The target is an IPExxxVDY family protein from Flavobacterium.

Target sequence: MNLQFKLKDTLEVDLYYGFYDIFVLGGFDVQVNDDFFIEILDLKTNEAILLREKNLKVRDYKNGKRAVKFFSFQVTDKSKYKISVHNYEDLTVFYSMIGPNPFSIFNLLKKLYGVKRKQIQLDEVEILIS

Starting minibinder sequence: MSEVDRRIIIRLGEQLVEQLRDDPERVAAAEVFVRGVVAEADRPDASPERLRQIGRDSGLPPKDTRQIVKQAVHVVKRDQQ

Structure prediction before any mutation:
């Protein structure tokens, strides 16, 4: 199942039991502030699924777009789920990564001074659940 | 906080405890954390910052507490409108 939708969308969808991943689409550098979250609510029970946040945010291409894997989850009961994204204005998505050296974070920040990266507008950012 | 919202937070907490079931120290920390979140969110003057602090003080990795804290912050902010 490929569920692709905009941040502002709310979906009601039947999910079969199994394991699923959640990707943010648009760019490889996805920056998240404290309030952004995704709710997957079982409409039969009014219980939300606990998502597992990935330690390593794997980057990939999905459906012709740059993708970053943020979460995974398991459906243990077939049901209809309401999927919604909250506080998505807390996302900043850039098409490209910043340069690679984590040991020089302060020097990296200085190098980025005056360098512009393509920022993806939030109405173009999508969520993929597969 | 409504009964529906409380149930959502408690059920998220139960899933966290199940995820941590092989680590009794972390299970105990998760139970304390969830009770603390519910107690704060039920206060008439509930505070998003106090909820975030409960997460920071839990002794659990932030990746394990963030969703529950964010859910509770969302409920508190909505209830204050």
């Amino acid at each position: 199942m490929n569920l692709q939708f905009k941040l502002k969308d709310t979906l009601e969808v039947d999910l079969y039991y199994g394991f699923y991943d959640i990707f943010v689409l648009g760019g490889f550098d996805v920056q998240v502030n404290d309030d952004f979250f995704i709710e997957i609510l079982d409409l039969k029970t009014n219980e939300a699924i606990l998502l597992r946040e990935k330690n390593l945010k794997v980057r990939d291409y999905k459906n012709g777009k740059r993708a970053v894997k943020f979460f995974s989850f398991q459906v243990t009961d077939k049901s209809k789920y309401k999927i919604s994204v909250h506080n998505y204005e807390d996302l900043t998505v850039f098409y490209s990564m910043i340069g690679p050296n984590p040991f020089s974070i302060f020097n990296l920040l200085k190098k980025l001074y005056g360098v512009k990266r393509k920022q993806i507008q939030l109405d173009e950012v999508e969520i993929l659940i597969s | 906080m409504s009964e529906v919202d409380r149930r959502i937070i408690i059920r998220l907490g139960e899933q966290l405890v199940e995820q941590l079931r092989d680590d009794p120290e972390r299970v105990a920390a998760a139970e304390v954390f969830v009770r603390g979140v519910v107690a704060e969110a039920d206060r008439p003057d509930a505070s998003p910052e106090r909820l975030r602090q409960i997460g920071r003080d839990s002794g659990l990795p932030p990746k394990d507490t963030r969703q529950i804290v964010k859910q509770a912050v969302h409920v508190v902010k909505r209830d204050q409108q």

Every structure and change in binding described here is computed, not measured.

How would you rate K70E in the binder's fourth helix: is it predicted to help, hurt or be neutral?

Result: It hurts badly. Lys70 in the parent rests against the target's Asp35, Phe36 and Phe37 and hydrogen bonds to the Phe36 backbone. The mutant has no reliable pose to inspect, but a negative charge is probably unwelcome beside this acidic loop.

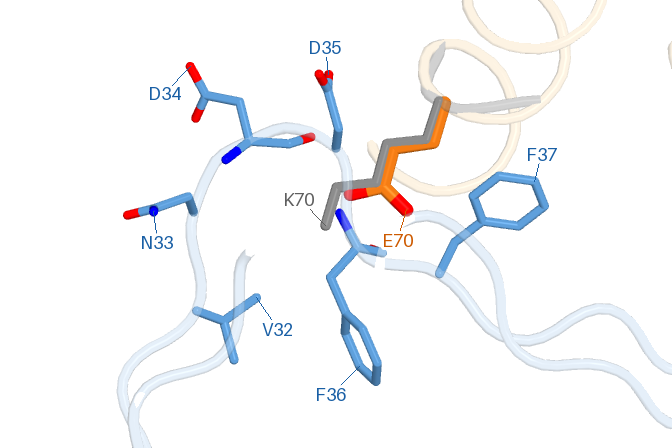
K70E laid onto the parent's pose, with the old side chain gray, the new one orange and target residues Val32 to Phe37 blue. In every panel, a dashed line is a polar contact in that particular model; a bond that most other predictions lack is treated as absent in the text.

Does Q19W, in the binder's first helix, leave predicted binding intact?

Result: No, it severely impairs it. The binder's Gln19 lies against the target's Arg52. Tryptophan may be too bulky here, though the mutant's placement is too uncertain to tell.

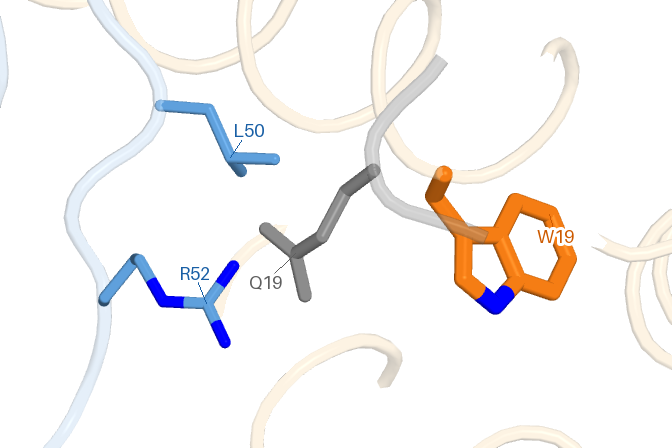
Q19W overlaid on the parent's pose, near target Leu50 and Arg52.

What's your view: does K70D push the predicted affinity up or down?

Result: Far down. Aspartate is shorter than glutamate but brings the same charge to the spot where Lys70 meets the target's Asp35. Again no dependable pose emerges, and repulsion is a plausible cause.

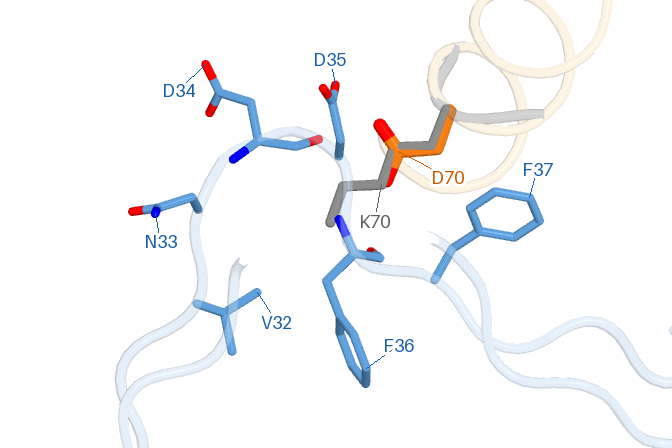
K70D overlaid on the parent's pose, beside target Val32 to Phe37.

Could Q71R give the binder a tighter modelled hold on the target?

Result: Yes, a tighter hold. The binder's Gln71 hydrogen bonds to Glu39 on a target strand. Arginine makes this a salt bridge and also lies against the target's Phe37, so its charge and length both seem useful. Binder Lys70 loses contact with Asp35, and binder His74 with His86, but the mutant still comes out ahead and becomes the parent.

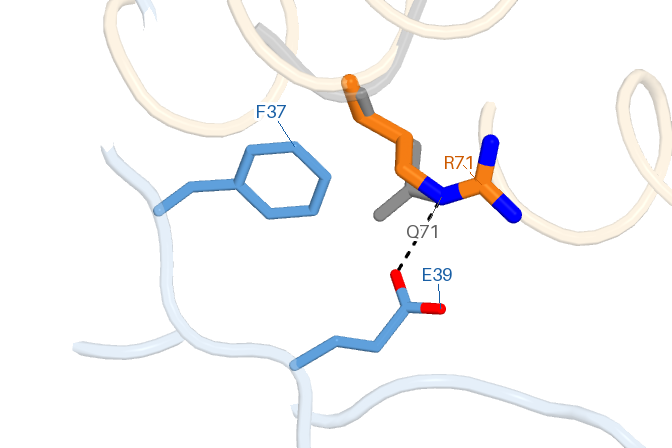
Q71R with target Phe37 and Glu39.

Would you rate Q15N as helpful, harmful or neutral for predicted binding?

Result: Harmful. From the first helix, Gln15 hydrogen bonds to the backbone of the target's Ala48 and Leu50 and nestles against Ile49 and Leu50. Asparagine keeps only the packing with Leu50, and binder Gln19 loses its packing with target Arg52. The amide is the same, but one carbon shorter it apparently cannot reach.

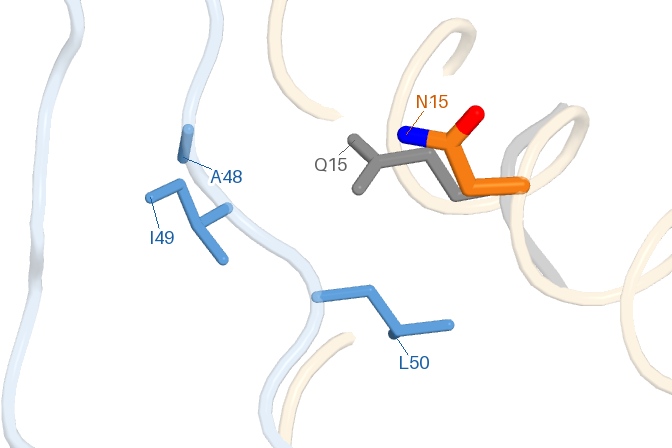
Q15N with target Ala48, Ile49 and Leu50.

With Arg71 now in the binder, does predicted binding survive Q19W?

Result: No, it is greatly weakened. In this parent, Gln19 both touches and hydrogen bonds to the target's Arg52. Tryptophan spreads across Leu50, Leu51 and Arg52 but gives up the hydrogen bond. The extra contact does not pay, perhaps because the large ring fits this loop poorly.

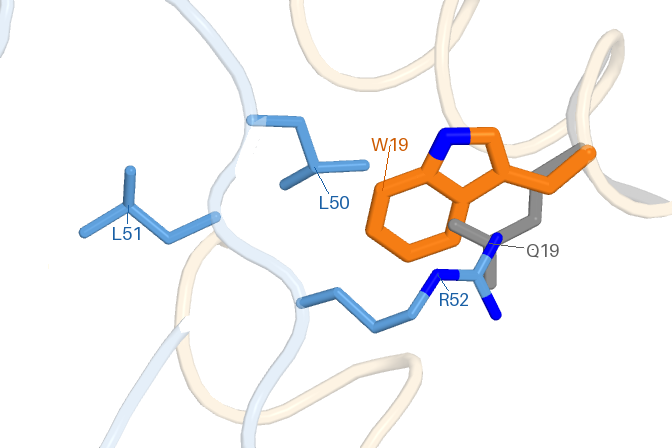
Q19W with target Leu50, Leu51 and Arg52.

Which way do you think Q15E moves the predicted affinity, up or down?

Result: Sharply down, with no trustworthy pose. Glutamate matches the length of the binder's Gln15, but trades its hydrogen bond donor for a negative charge. It probably cannot reproduce the bonding to the target's backbone at Ala48 and Leu50.

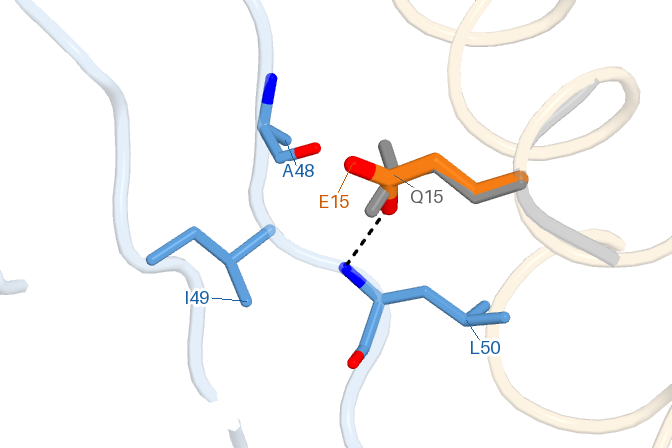
Q15E with target Ala48, Ile49 and Leu50.

Might R66W, in the fourth helix, tighten the binder's predicted grip?

Result: No, the grip is much looser. The binder's Arg66 forms a salt bridge with target Glu53. Tryptophan leans on Glu53 and the target's Phe71 but has no charge to offer, which likely matters. Nearby, binder Lys63 leaves Glu53 and Asn55, while Lys70 stops packing against Phe36 and gains a hydrogen bond to the Asp34 backbone.

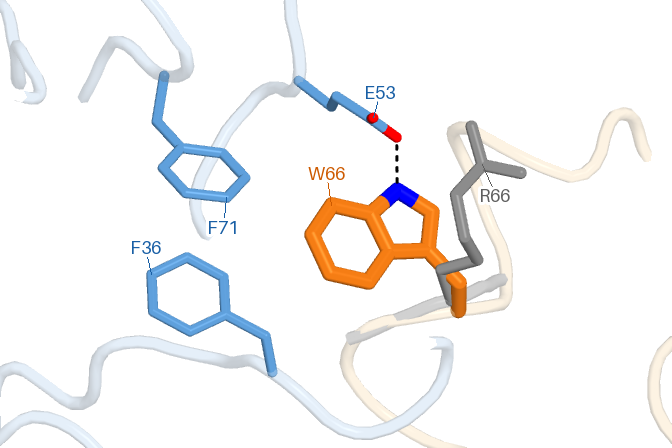
R66W with target Phe36, Glu53 and Phe71.

Rate K70A: is it expected to help, hurt or be neutral?

Result: It helps. Lys70 in the parent contacts the target's Asp34, Phe36 and Phe37 and hydrogen bonds to the Phe36 backbone. Alanine gives up that bond and sits against Asp35 and Phe37, while binder Arg66 gains packing and a salt bridge with Asp34. The small side chain may make room for that arginine. It also suggests that the acidic swaps suffered from the charge they added more than from losing lysine. This mutant is the new parent.

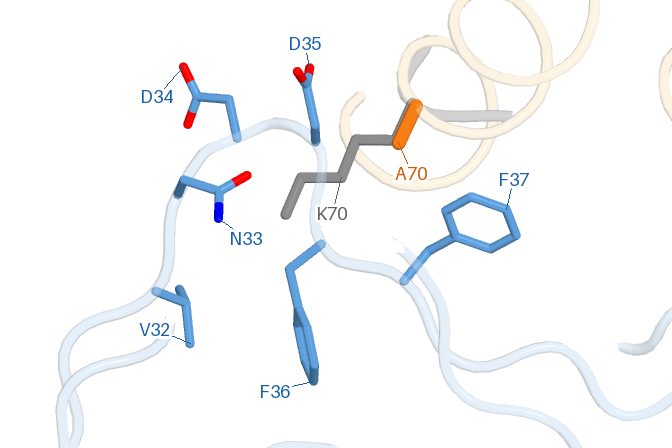
K70A with target Val32 to Phe37.

Does R11K, in the first helix, leave the modelled binding intact?

Result: Yes, essentially untouched. The binder's Arg11 lies along Glu47 on a target strand and forms a salt bridge with it. Lysine keeps the contact and the positive charge, though not the bridge. Binder Arg7 gains packing with Glu47 and a hydrogen bond to the target's Thr45 backbone, which may compensate. The parent keeps Arg11.

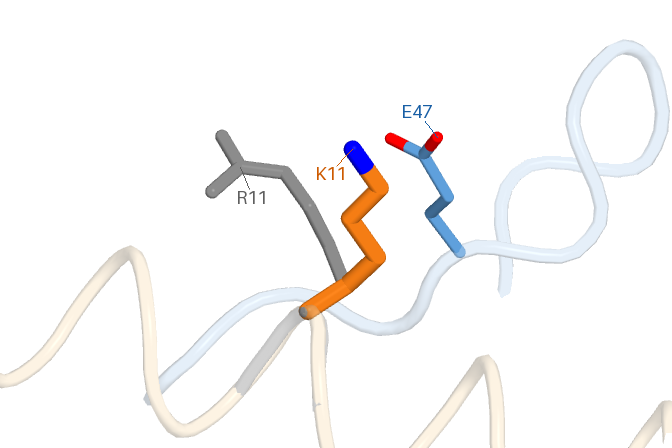
R11K with target Glu47.

In your opinion, does R11M raise or lower the predicted affinity?

Result: It lowers it. Methionine still touches the target's Glu47 but forms no salt bridge, and binder Gln67 loses its hydrogen bond to the Ile49 backbone. Since lysine is tolerated without the bridge, what seems to count is a positive charge near Glu47.

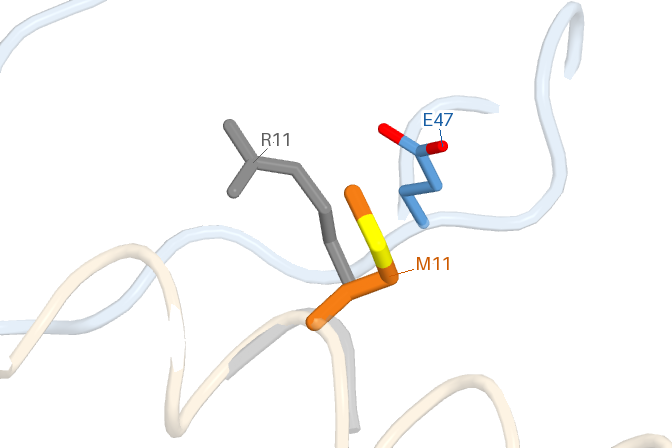
R11M with target Glu47.

Could K63R strengthen the binder's computed hold?

Result: No, the hold stays similar. Lys63, on the fourth helix, rests against the target's Glu53 and Asn55. Arginine does likewise and adds a hydrogen bond to Asn55, which brings no clear benefit. Lys63 stays.

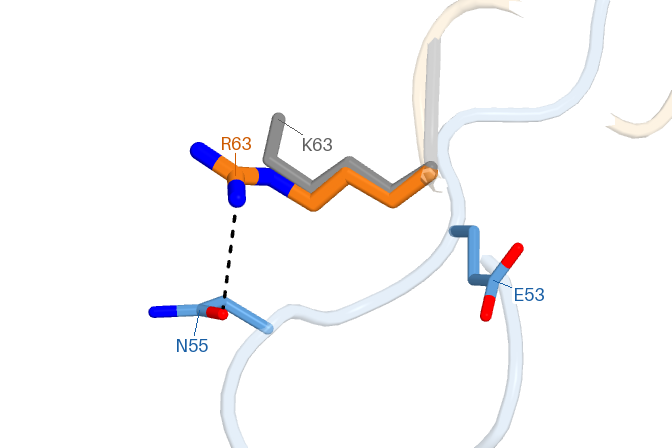
K63R with target Glu53 and Asn55.

Is R66E predicted to help, hurt or make no difference?

Result: It hurts a great deal. The binder's Arg66 now pairs with both Asp34 and Glu53 of the target. Glutamate would put a negative charge between those acids, and the likely repulsion could explain why the mutant cannot be placed with confidence.

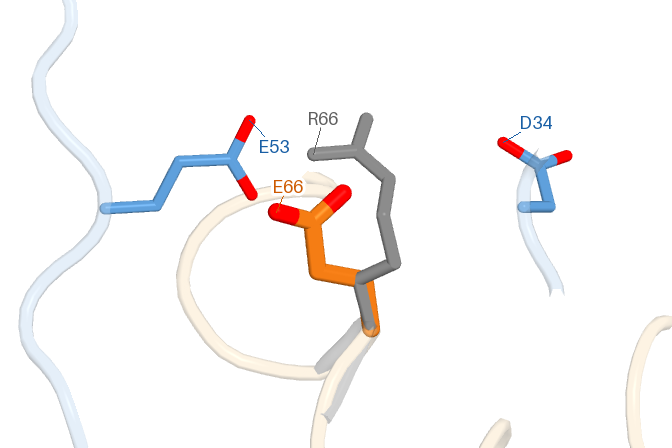
R66E overlaid on the parent's pose, with target Asp34 and Glu53.

Is predicted binding preserved with V73I?

Result: Yes, it is about the same. Val73, on the binder's fourth helix, only grazes the target's Asp35, and the slightly larger isoleucine does no more. The swap is not kept.

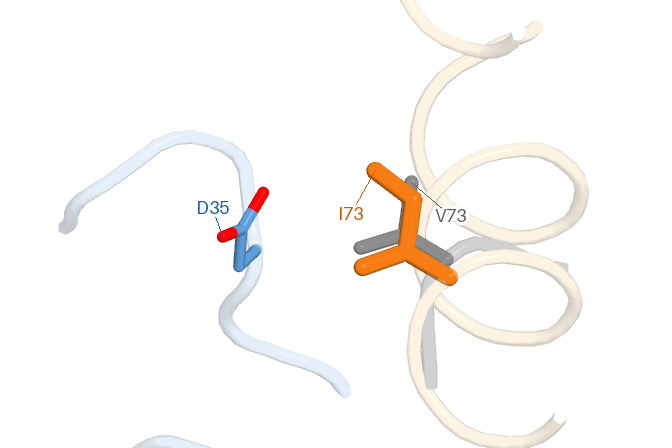
V73I with target Asp35.

Would you expect Q67M to send the computed affinity up or down?

Result: Down. The binder's Gln67 hydrogen bonds to the target's backbone at Ile49 and Leu51 and sits against Leu50 and Leu51. Methionine contacts the target's Phe37, Leu51 and Phe71 but cannot make those bonds. Binder Arg66 also trades its Asp34 salt bridge for a hydrogen bond to the Phe36 backbone. The new hydrophobic contacts apparently do not make up for the polar ones lost.

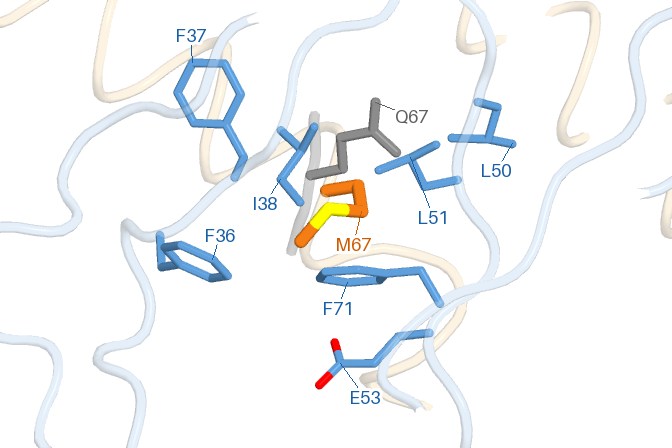
Q67M with target residues including Phe37, Leu50, Leu51 and Phe71.

Could Q15P give the binder a firmer predicted hold?

Result: No, a far looser one. Proline touches the target's Leu50 but loses Gln15's backbone hydrogen bonds, and it may distort the helix too. Binder Leu16 and Gln19 also lose contact with target Leu50 and Arg52, respectively. All the swaps at position 15 suggest a need for both glutamine's reach and its amide.

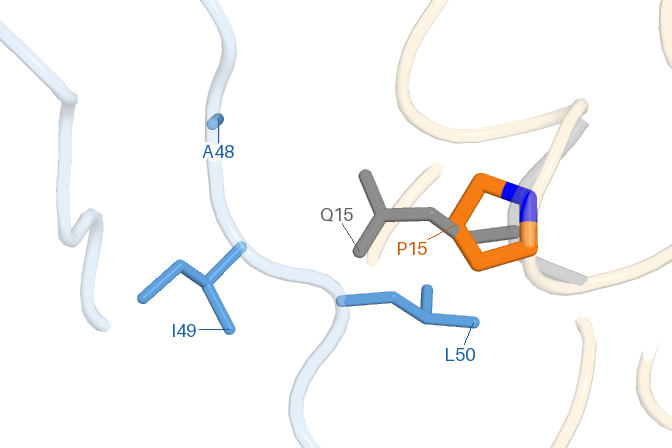
Q15P with target Ala48, Ile49 and Leu50.

How do you rate K63L for predicted binding: helpful, harmful or neutral?

Result: Neutral. Leucine lies against the target's Glu53 and Asn55 just as the binder's Lys63 does. With lysine, arginine and leucine faring alike, this position seems not to need a charge. The parent is unchanged.

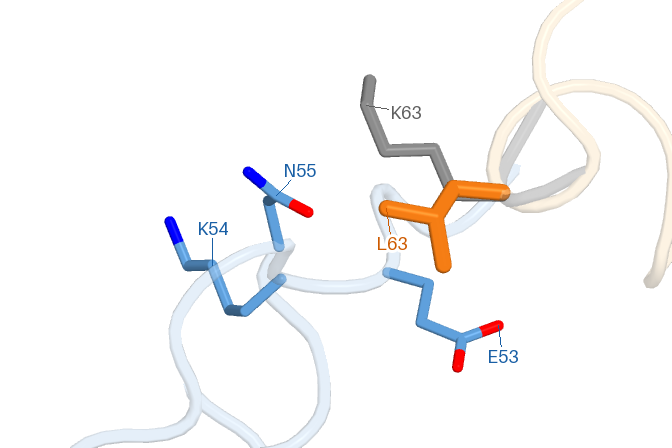
K63L with target Glu53, Lys54 and Asn55.

Does L12D leave the computed binding intact?

Result: No, it impairs it. Leu12, on the first helix, covers the target's Ala48 and Leu50, whereas aspartate touches only Leu50. Binder Ile8 and Leu16 lose their contacts with Leu41 and Leu50, respectively, and Gln67 loses its bond to the Ile49 backbone. The fourth helix picks up some new packing, but a charge probably sits poorly on this hydrophobic patch.

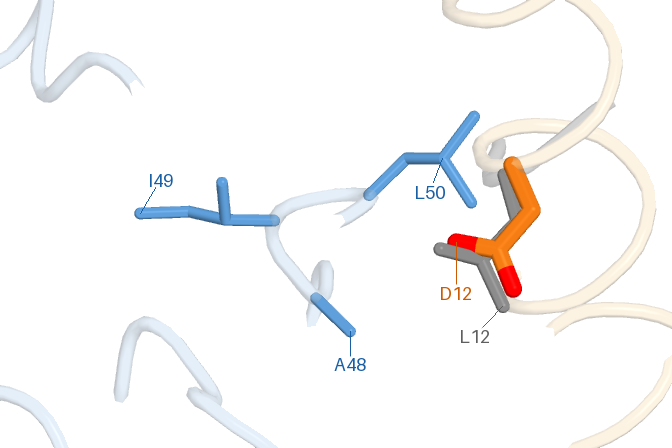
L12D with target Ala48, Ile49 and Leu50.

What do you make of R66Y: does predicted affinity go up or down?

Result: Steeply down. Tyrosine hydrogen bonds to the target's backbone at Asn33 and Phe36 and packs against Asp34 and Phe36, but Arg66's salt bridges to Asp34 and Glu53 are gone. Binder Ile8 also loses Leu41, and Gln67 its bond to Ile49. As with tryptophan and glutamate, the missing positive charge is a likely cause.

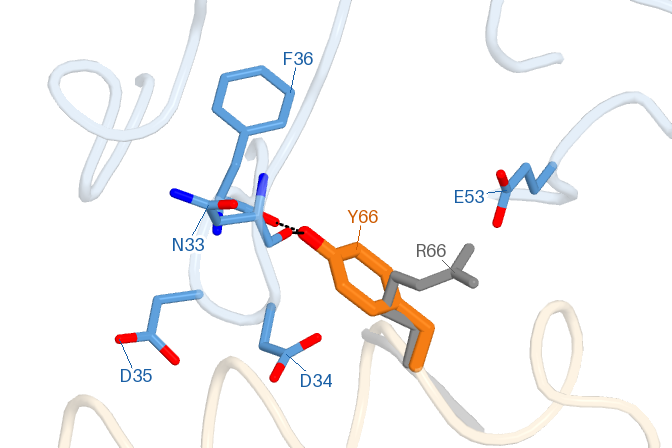
R66Y with target Asn33 to Phe36 and Glu53.

The best design overall carries Q71R and K70A. It has a confidently modelled interface and is predicted to bind far better than the starting minibinder.

Final sequence: MSEVDRRIIIRLGEQLVEQLRDDPERVAAAEVFVRGVVAEADRPDASPERLRQIGRDSGLPPKDTRQIVARAVHVVKRDQQ

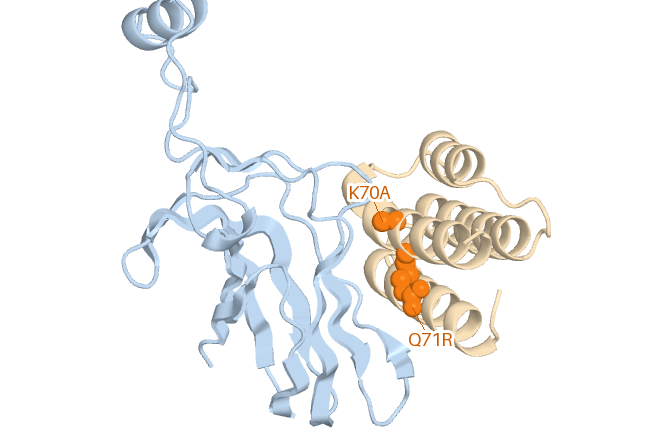
The final complex, with the target pale blue, the binder pale orange and the side chains that differ from the start as orange spheres.

So what does this target want from a binder? The predictions favor positive side chains facing its acids: arginine at binder position 66 for Asp34 and Glu53, arginine at 71 for Glu39 and the neighboring Phe37, and arginine or lysine at 11 for Glu47. At 70, beside Asp35 and Phe37, they prefer a small, uncharged alanine.

Along the target's stretch from Ala48 to Leu51, they favor glutamines at binder positions 15 and 67 to hydrogen bond with the backbone, and a hydrophobic leucine at 12 to cover Ala48 and Leu50. Positions 63 and 73 tolerate the swaps tried. The predictions argue against acids at 12, 15, 66 or 70, against tryptophan at 19 or aromatic rings at 66, and against trading a backbone hydrogen bond from either glutamine for a shorter or greasier side chain.